User: The target is a type II toxin-antitoxin system RelE/ParE family toxin from Streptomycetaceae.

Target sequence: MYALKYDATIAAVWDSLPPSVSARLSDVLASACTDPFTVTVPYGEDDGIMRMLVLDEVLVVIYLGHQTKTLHIYQIDYLG

Starting antibody Fv, with heavy (HC) and light (LC) chains each numbered sequentially: VH: QVQLQQSGSEMARPGASVKLPCKASGDDFTKYYYHWVKQRHGHGPEWIGNIRPYVDVTNYAEKFKNKVTLTVDRSSRTVYMHLSRLTSEDSAVYYCTRSEGIFAYEYWGQGTSLTVSS VL: DILMTQTPLSLPVSLGDQASISCRSSQNDEDDILGLFLEWYLQRPGQSPKLLIYKASNRASGVPDRFSGSGSGTDFTLKISRVEAEDLGIYYCFQAFQARYTFGGGTKLEIK

Backbone model:
Amino acid sequence: MYALKYDATIAAVWDSLPPSVSARLSDVLASACTDPFTVTVPYGEDDGIMRMLVLDEVLVVIYLGHQTKTLHIYQIDYLG
Amino acid sequence: QVQLQQSGSEMARPGASVKLPCKASGDDFTKYYYHWVKQRHGHGPEWIGNIRPYVDVTNYAEKFKNKVTLTVDRSSRTVYMHLSRLTSEDSAVYYCTRSEGIFAYEYWGQGTSLTVSS
Amino acid sequence: DILMTQTPLSLPVSLGDQASISCRSSQNDEDDILGLFLEWYLQRPGQSPKLLIYKASNRASGVPDRFSGSGSGTDFTLKISRVEAEDLGIYYCFQAFQARYTFGGGTKLEIK
């Protein structure tokens, strides 16, 4: 189980998404924290650390701290 | 093609305020973070803060929290940096830059040279 | 705050020499991921900084292959295999880890 981490800038972007999009993102992030490789794909070359969540309207770049068991949101792009 | 257009030179007196523009061209203005960097003559760059134009969310280095305010005008595709209570320590070149991908600053303005003198 | 210490402060070279510039982070990195946020910039006289390397070792678009970055943990290196006149200027390392963005103090690459 990975602990989700993000800063205030990411939180504000997340809060600015349409409510249905924000809710779906929350559900997928919870799943990624349980098993980071289940719902993510590599960001670029597969280093097992930099990953993407790809939703219909949202692209999220994350990185994993395997020693600390943390999942960090680095960037949220709203594509809608 | 992203271009970041800044004013060339600004002069101000101690105690005054200035508002420095960074005008972005291109079709992706609201998609990325825009950052500001201070560079005093003979010194290395210092990161000031950033803003995401989509949501007007700002993040500042602790050193600049009480000196700088970042704002955006989406209609003119311009990010503004307001500097208050100017001193000679604020004399510097101020760059705006945009991150591409994961904080790869590939697009830089030409910089605004601010001189604060009595 | 994460301090980035560069050495040397000045590096005199002849054209065609190899150059090596070091950057060390003050922060311990339990996950060994600081390099993912580690970048190198060149600032030529009178110009804005130009991105050379991102993610510690990836060359930015249009950067010649004589530039290479390496390192892990808290220690990172930029190498120039054959210095050309256009490579002269001040090199800065930069880190963007956890939104604590800091530049190194710089290394001036100059003709001896």
């Amino acid at each position: 189980m990975y602990a989700l981490k993000y800063d205030a800038t990411i939180a504000a972007v997340w809060d600015s998404l349409p409510p249905s999009v924000s809710a779906r993102l929350s559900d997928v992030l919870a799943s990624a924290c349980t098993d980071p490789f289940t719902v993510t794909v590599p960001y670029g070359e597969d280093d097992g650390i930099m990953r993407m969540l790809v939703l219909d309207e949202v692209l999220v770049v994350i990185y994993l701290g395997h020693q600390t068991k943390t999942l960090h949101i680095y960037q949220i792009d709203y594509l809608g | 093609q992203v271009q970041l257009q800044q004013s060339g030179s600004e002069m101000a007196r101690p105690g005054a305020s200035v508002k420095l523009p960074c005008k972005a061209s291109g079709d992706d203005f609201t998609k990325y973070y825009y950052h500001w960097v201070k560079q005093r003559h003979g010194h290395g760059p210092e990161w000031i803060g950033n803003i995401r134009p989509y949501v007007d969310v700002t993040n500042y280095a602790e050193k600049f929290k009480n000196k700088v305010t970042l704002t955006v005008d989406r209609s003119s595709r311009t990010v503004y940096m307001h500097l208050s209570r100017l001193t000679s320590e604020d004399s510097a070149v101020y760059y705006c830059t945009r991150s591409e991908g994961i904080f790869a600053y590939e697009y830089w303005g030409q910089g605004t040279s601010l001189t604060v003198s009595s | 705050d994460i301090l980035m210490t560069q050495t040397p402060l000045s590096l005199p070279v002849s054209l065609g020499d190899q150059a090596s510039i070091s950057c060390r982070s003050s922060q311990n990195d339990e996950d060994d991921i600081l390099g993912l946020f580690l970048e190198w910039y060149l600032q030529r006289p009178g110009q804005s900084p130009k991105l050379l390397i991102y993610k510690a070792s990836n060359r930015a678009s249009g950067v010649p292959d004589r530039f290479s970055g390496s390192g892990s943990g808290t220690d990172f290196t930029l190498k120039i295999s054959r210095v050309e006149a256009e490579d002269l200027g001040i090199y800065y390392c930069f880190q963007a880890f956890q939104a604590r963005y800091t530049f190194g103090g710089g290394t001036k690459l100059e003709i001896k």

All structures and binding effects here come from computation, not measurement.

What does HC Y33G + LC E30S do?

Reply: It is predicted to impair binding. In the starting design, HC Tyr33 only grazes target Thr9 and Val13, while LC Glu30 rests against Thr68. Both side chains shrink, possibly sacrificing packing, but the variant has no reliable pose and neither substitution can be singled out.

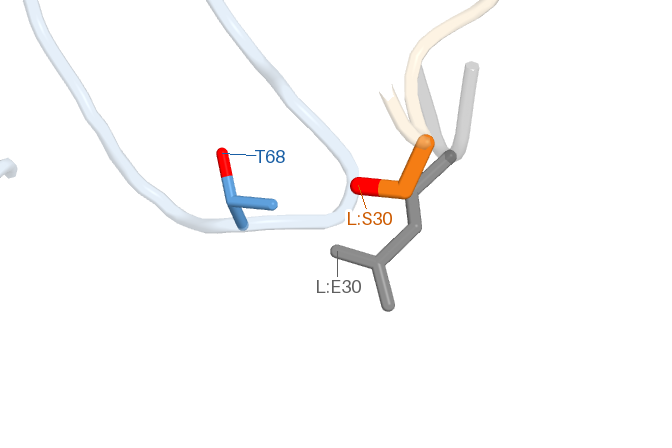
LC E30S near target Thr68, with the old side chain gray, the new one orange and target residues blue. The close-ups each come from a single predicted structure, whose polar contacts are dashed; the description keeps to bonds found in a majority of the models.

User: What about HC V57A + LC L36I?

Reply: This pair is also predicted to impair binding, leaving the placement uncertain. HC Val57 lies against Thr9 and Ala12 on a target helix, and LC Leu36 against Ile49 and Met50. Alanine offers less surface and isoleucine branches closer to the backbone, so either could loosen the fit.

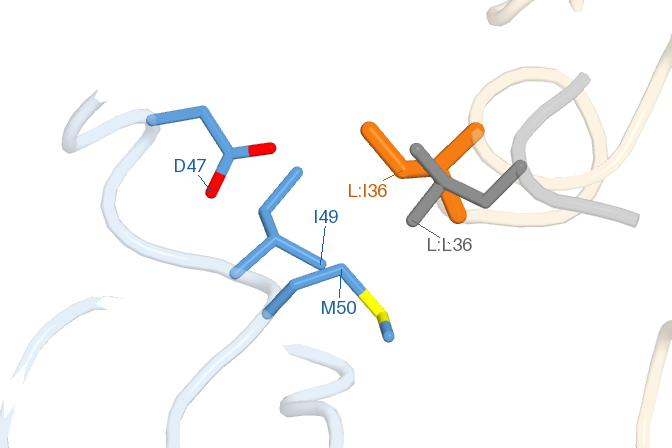
LC L36I beside target Asp47, Ile49 and Met50.

User: And HC F103L + LC D31R?

Reply: Binding is predicted to be severely impaired, with no dependable pose. HC Phe103, in CDR-H3, normally contacts target Tyr74. LC Asp31, in CDR-L1, hydrogen-bonds to the backbone of target His66, Gln67 and Thr68, and to the Thr68 side chain. Long, positive arginine seems ill suited to that job, though losing the HC ring may also contribute.

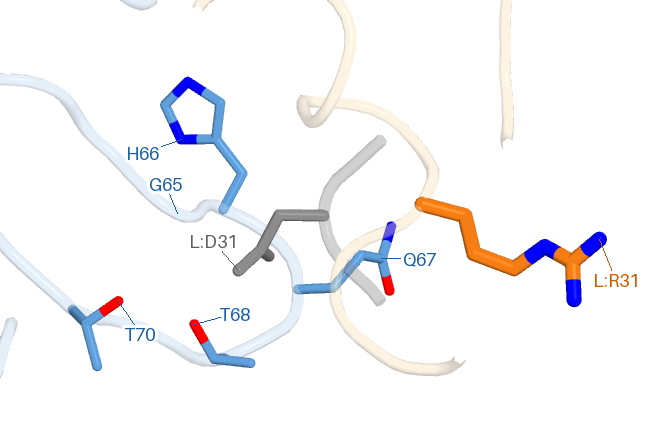
LC D31R overlaid on the earlier design's pose, by target Gly65, His66, Gln67 and Thr68.

User: How does LC D29S + L36P fare?

Reply: The predicted impairment is large. LC Asp29 has no consistent contact with the target, whereas LC Leu36 covers Ile49 and Met50. Proline could remove that packing and distort CDR-L1, but the variant's geometry is unresolved and the serine may matter too.

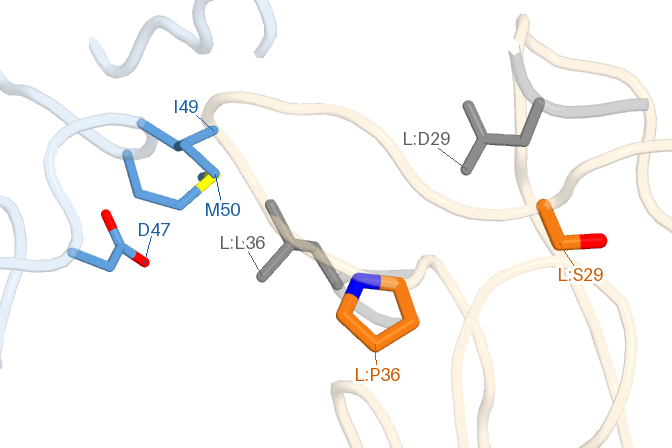
LC L36P and D29S superposed on the earlier design's pose, with target Asp47, Ile49 and Met50.

User: What happens with HC Y54N?

Reply: Predicted binding is about the same. HC Tyr54 merely brushes target Ser16 and Tyr78. Asparagine hydrogen-bonds to the Tyr78 backbone, and HC Asn59 picks up contact with Thr9, but these bring no net benefit. The starting sequence remains the working design.

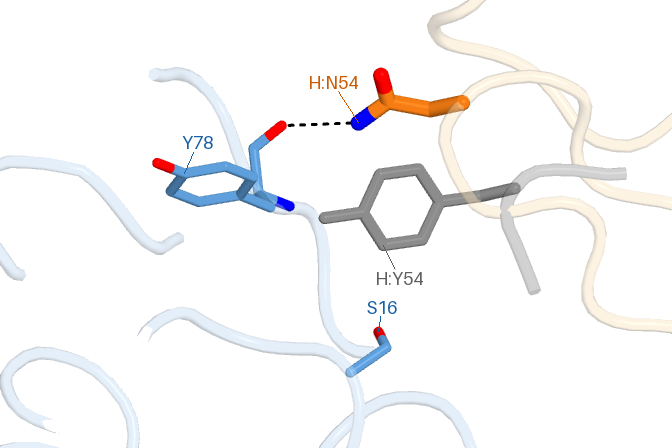
HC Y54N near target Ser16 and Tyr78.

User: What about LC D31Y?

Reply: On its own, it is predicted to impair binding greatly. Aspartate nestles against target Gly65, Gln67 and Thr68 while hydrogen-bonding along that loop. No trustworthy pose emerges for tyrosine, whose bulky ring probably cannot reproduce such a compact polar fit.

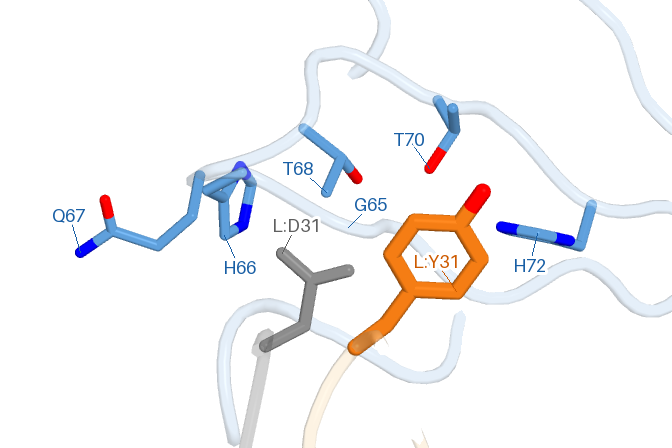
LC D31Y at the target loop from Gly65 to Thr68, with Thr70 and His72.

User: And HC T58D + G101K?

Reply: Together they leave predicted binding essentially unchanged and are not kept. HC Thr58 skims target Thr9, a contact that fades with aspartate. Where HC Gly101 only approaches Tyr43 and Gln75, lysine lies against Tyr43, and HC Ile102 gains contact with Gln75. The effects may be small or may cancel.

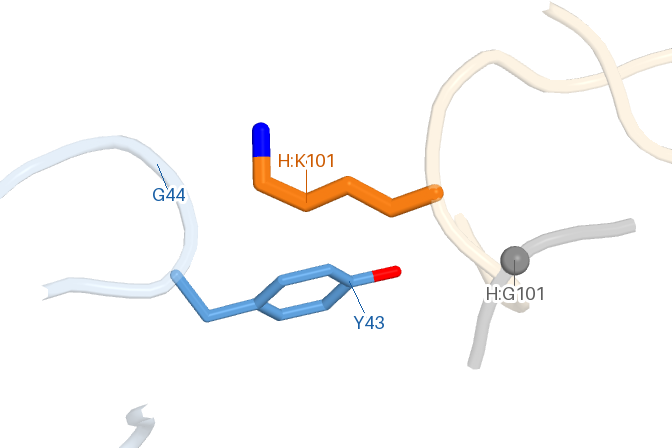
HC G101K beside target Tyr43 and Gly44.

User: What does LC F37L do?

Reply: It is predicted to impair binding. LC Phe37 meets Tyr63 and Tyr74 on the target's strands, and with leucine the complex cannot be placed reliably. Since leucine is also hydrophobic, the ring's broad, flat shape is probably what suits these tyrosines.

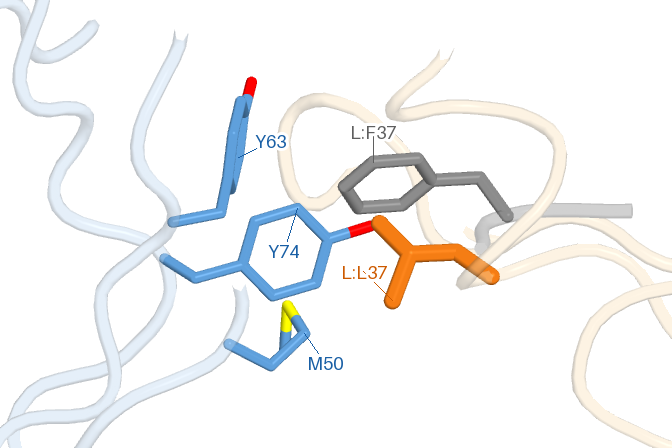
LC F37L with target Met50, Tyr63 and Tyr74.

User: How about HC V57L + LC E30D?

Reply: These are predicted to impair binding sharply, despite looking conservative. Leucine changes the branching where HC Val57 meets target Thr9 and Ala12, and aspartate shortens the reach of LC Glu30 toward Thr68. Without a credible pose or separate variants, the cause stays open.

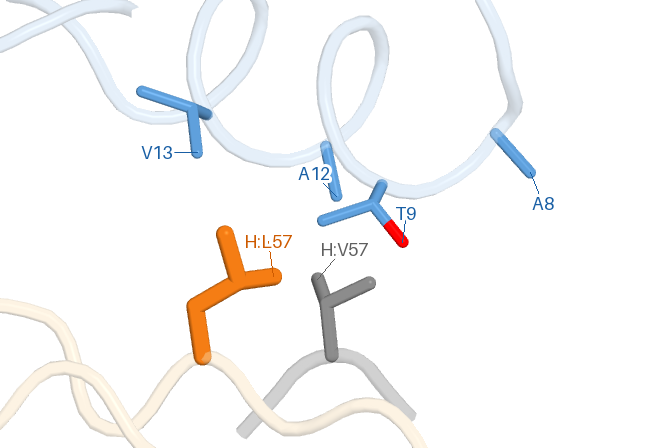
HC V57L by target Ala8, Thr9, Ala12 and Val13.

User: And HC Y33T?

Reply: Little change in binding is predicted, so the working design stays. Tyrosine's glancing contacts with target Thr9 and Val13 give way to an equally faint one with Gln75. The ring appears dispensable in this background.

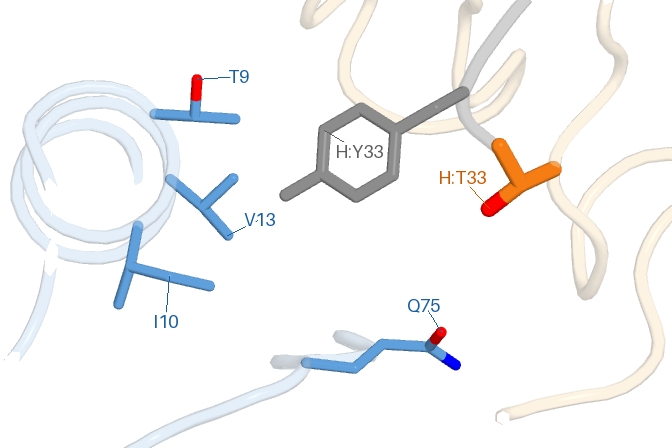
HC Y33T near target Thr9, Ile10, Val13 and Gln75.

User: What happens with HC R52Y?

Reply: It is predicted to improve binding and enters the working design. Arginine, in CDR-H2, forms a salt bridge with target Asp77 and a hydrogen bond to the Ile76 backbone. Tyrosine instead sits against Val13 and hydrogen-bonds to the Tyr78 backbone. Hydrophobic packing combined with a polar bond apparently outweighs the charge pair, which must compete with water.

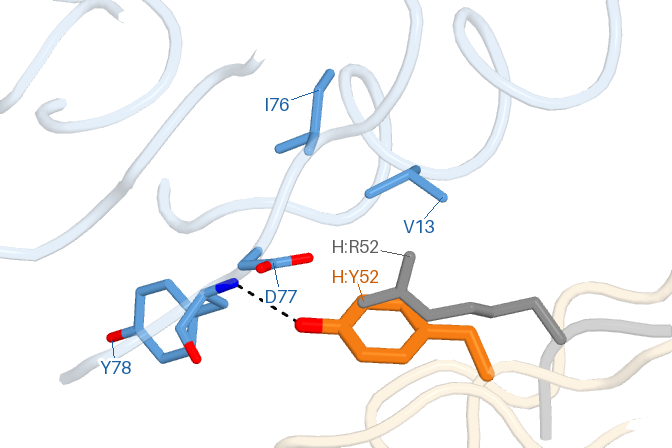
HC R52Y with target Val13, Ile76, Asp77 and Tyr78.

User: What about LC D31N?

Reply: Against the new working design, it is predicted to impair binding drastically, and the pose becomes uncertain. Asparagine nearly matches aspartate in size but is neutral and swaps an acceptor oxygen for a donor group. This suggests that the target's His66 to Thr68 backbone needs the carboxylate itself, consistent with the arginine and tyrosine variants.

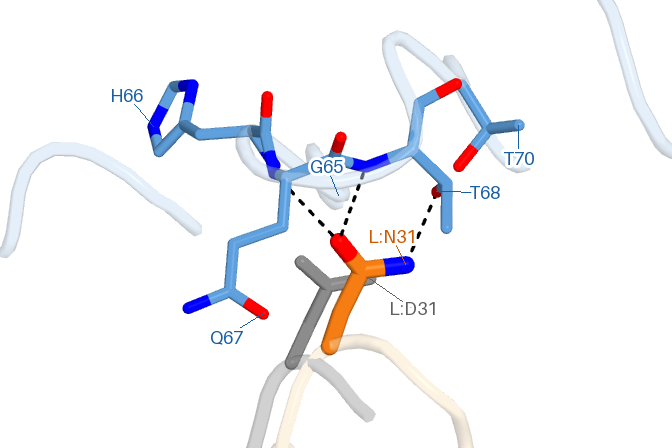
LC D31N beside target Gly65, His66, Gln67 and Thr68.

User: And HC Y33L + N59S?

Reply: A large impairment is predicted, with no convincing pose. With HC Tyr52 present, HC Tyr33 now contacts target Gln75 and hydrogen-bonds to the Ile76 backbone, while HC Asn59 touches Thr9. Leucine's side chain cannot hydrogen-bond. Tyr33 may therefore matter more than when threonine was tolerated, although the serine could share responsibility.

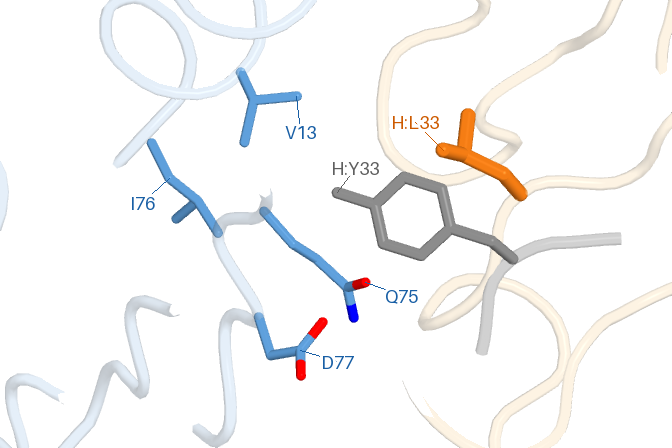
HC Y33L near target Val13, Gln75, Ile76 and Asp77.

User: How does HC V57I + LC I33F fare?

Reply: The pair is predicted to improve binding, and both substitutions carry forward. HC Ile57 keeps the contacts valine now makes with target Ala12 and Val13. LC Ile33 contacts Tyr63, but phenylalanine extends to Leu64, Gly65 and His72 as well. Elsewhere, HC Lys31 gains contact with Leu79, and LC Leu36 with Tyr63. The ring's wider coverage is a plausible explanation, but neither substitution is tested alone.

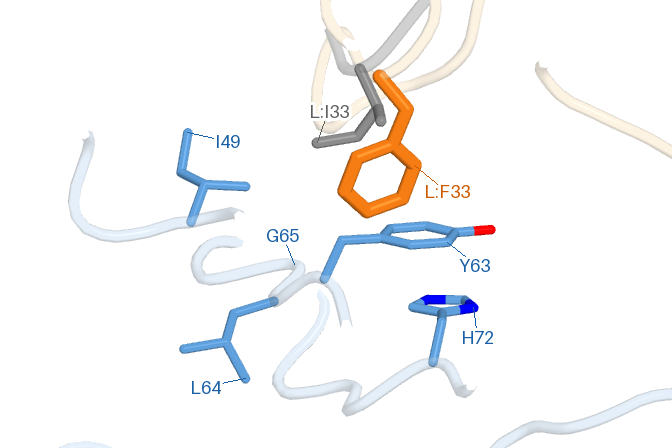
LC I33F with target Ile49, Tyr63, Leu64, Gly65 and His72.

User: What does HC Y54F do?

Reply: It makes no appreciable difference to predicted binding, and tyrosine stays. Either ring rests on target Tyr78, so the hydroxyl seems to add little.

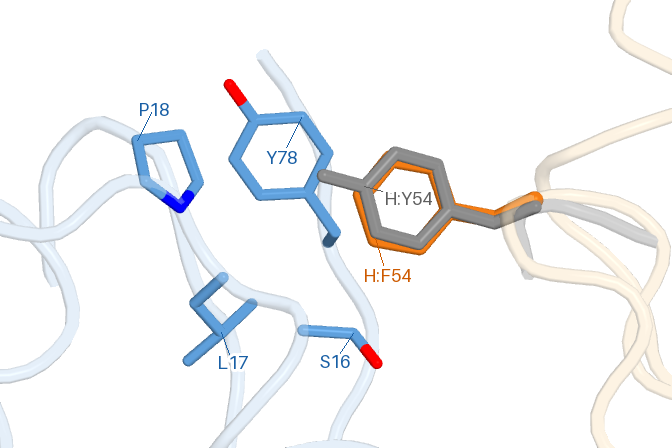
HC Y54F near target Ser16, Leu17, Pro18 and Tyr78.

User: And LC F97L?

Reply: This substitution is predicted to improve binding and joins the working design. Phenylalanine and leucine at this CDR-L3 position both lie against target Tyr63, so the contacts do not explain the gain. The smaller side chain may simply fit more comfortably.

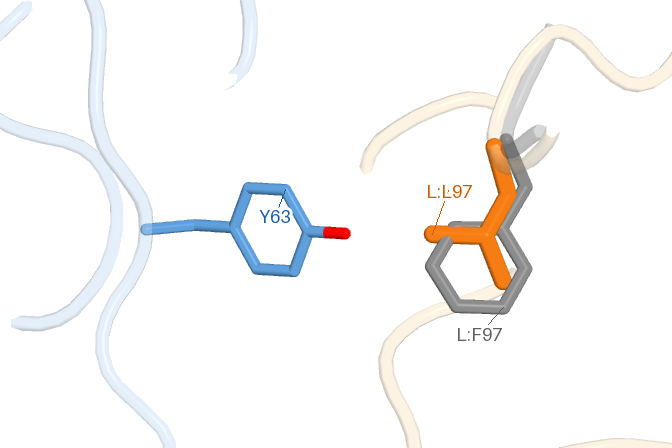
LC F97L beside target Tyr63.

User: Which design is best overall, and what does this target want from a binder?

Reply: The best carries HC R52Y + V57I and LC I33F + F97L. It is predicted to bind far better than the start, with a confidently modelled interface.

Its sequence: VH: QVQLQQSGSEMARPGASVKLPCKASGDDFTKYYYHWVKQRHGHGPEWIGNIYPYVDITNYAEKFKNKVTLTVDRSSRTVYMHLSRLTSEDSAVYYCTRSEGIFAYEYWGQGTSLTVSS VL: DILMTQTPLSLPVSLGDQASISCRSSQNDEDDFLGLFLEWYLQRPGQSPKLLIYKASNRASGVPDRFSGSGSGTDFTLKISRVEAEDLGIYYCFQALQARYTFGGGTKLEIK

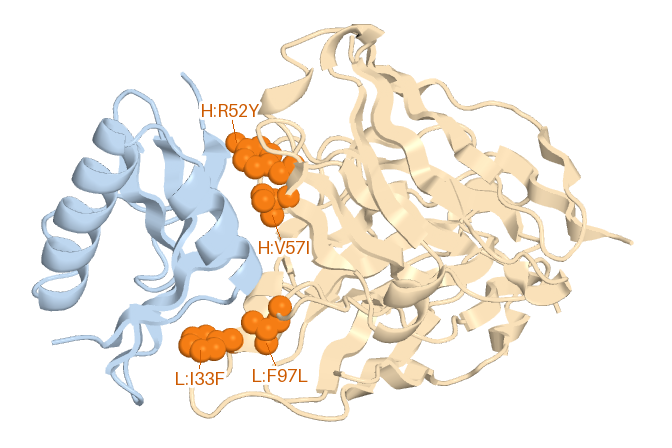
The whole final complex, with the target pale blue, the binder pale orange and side chains that differ from the start as orange spheres.

The predictions favor a hydrophobic surface over the target's strands, anchored by specific hydrogen bonds. The clearest requirement is LC Asp31 against the His66 to Thr68 loop. Around target Tyr63, they favor an aromatic ring at LC 37 and leucine at LC 97, alongside LC Phe33 and Leu36. HC Ile102 and Phe103 cover target Tyr43 and Met50, though their individual importance is untested.

Toward the target helix, the predictions favor HC Tyr52, which joins Val13 packing to a bond with the Tyr78 backbone. Valine or isoleucine appears suitable at HC 57, and HC Tyr33 seems worth keeping beside Tyr52. HC 54 is more permissive.

They argue against replacing LC Asp31, even with asparagine, or trading the LC Phe37 ring for leucine. Substitutions at LC Glu30 and Leu36, and alanine or leucine at HC 57, also warrant caution, although that evidence comes only from paired changes.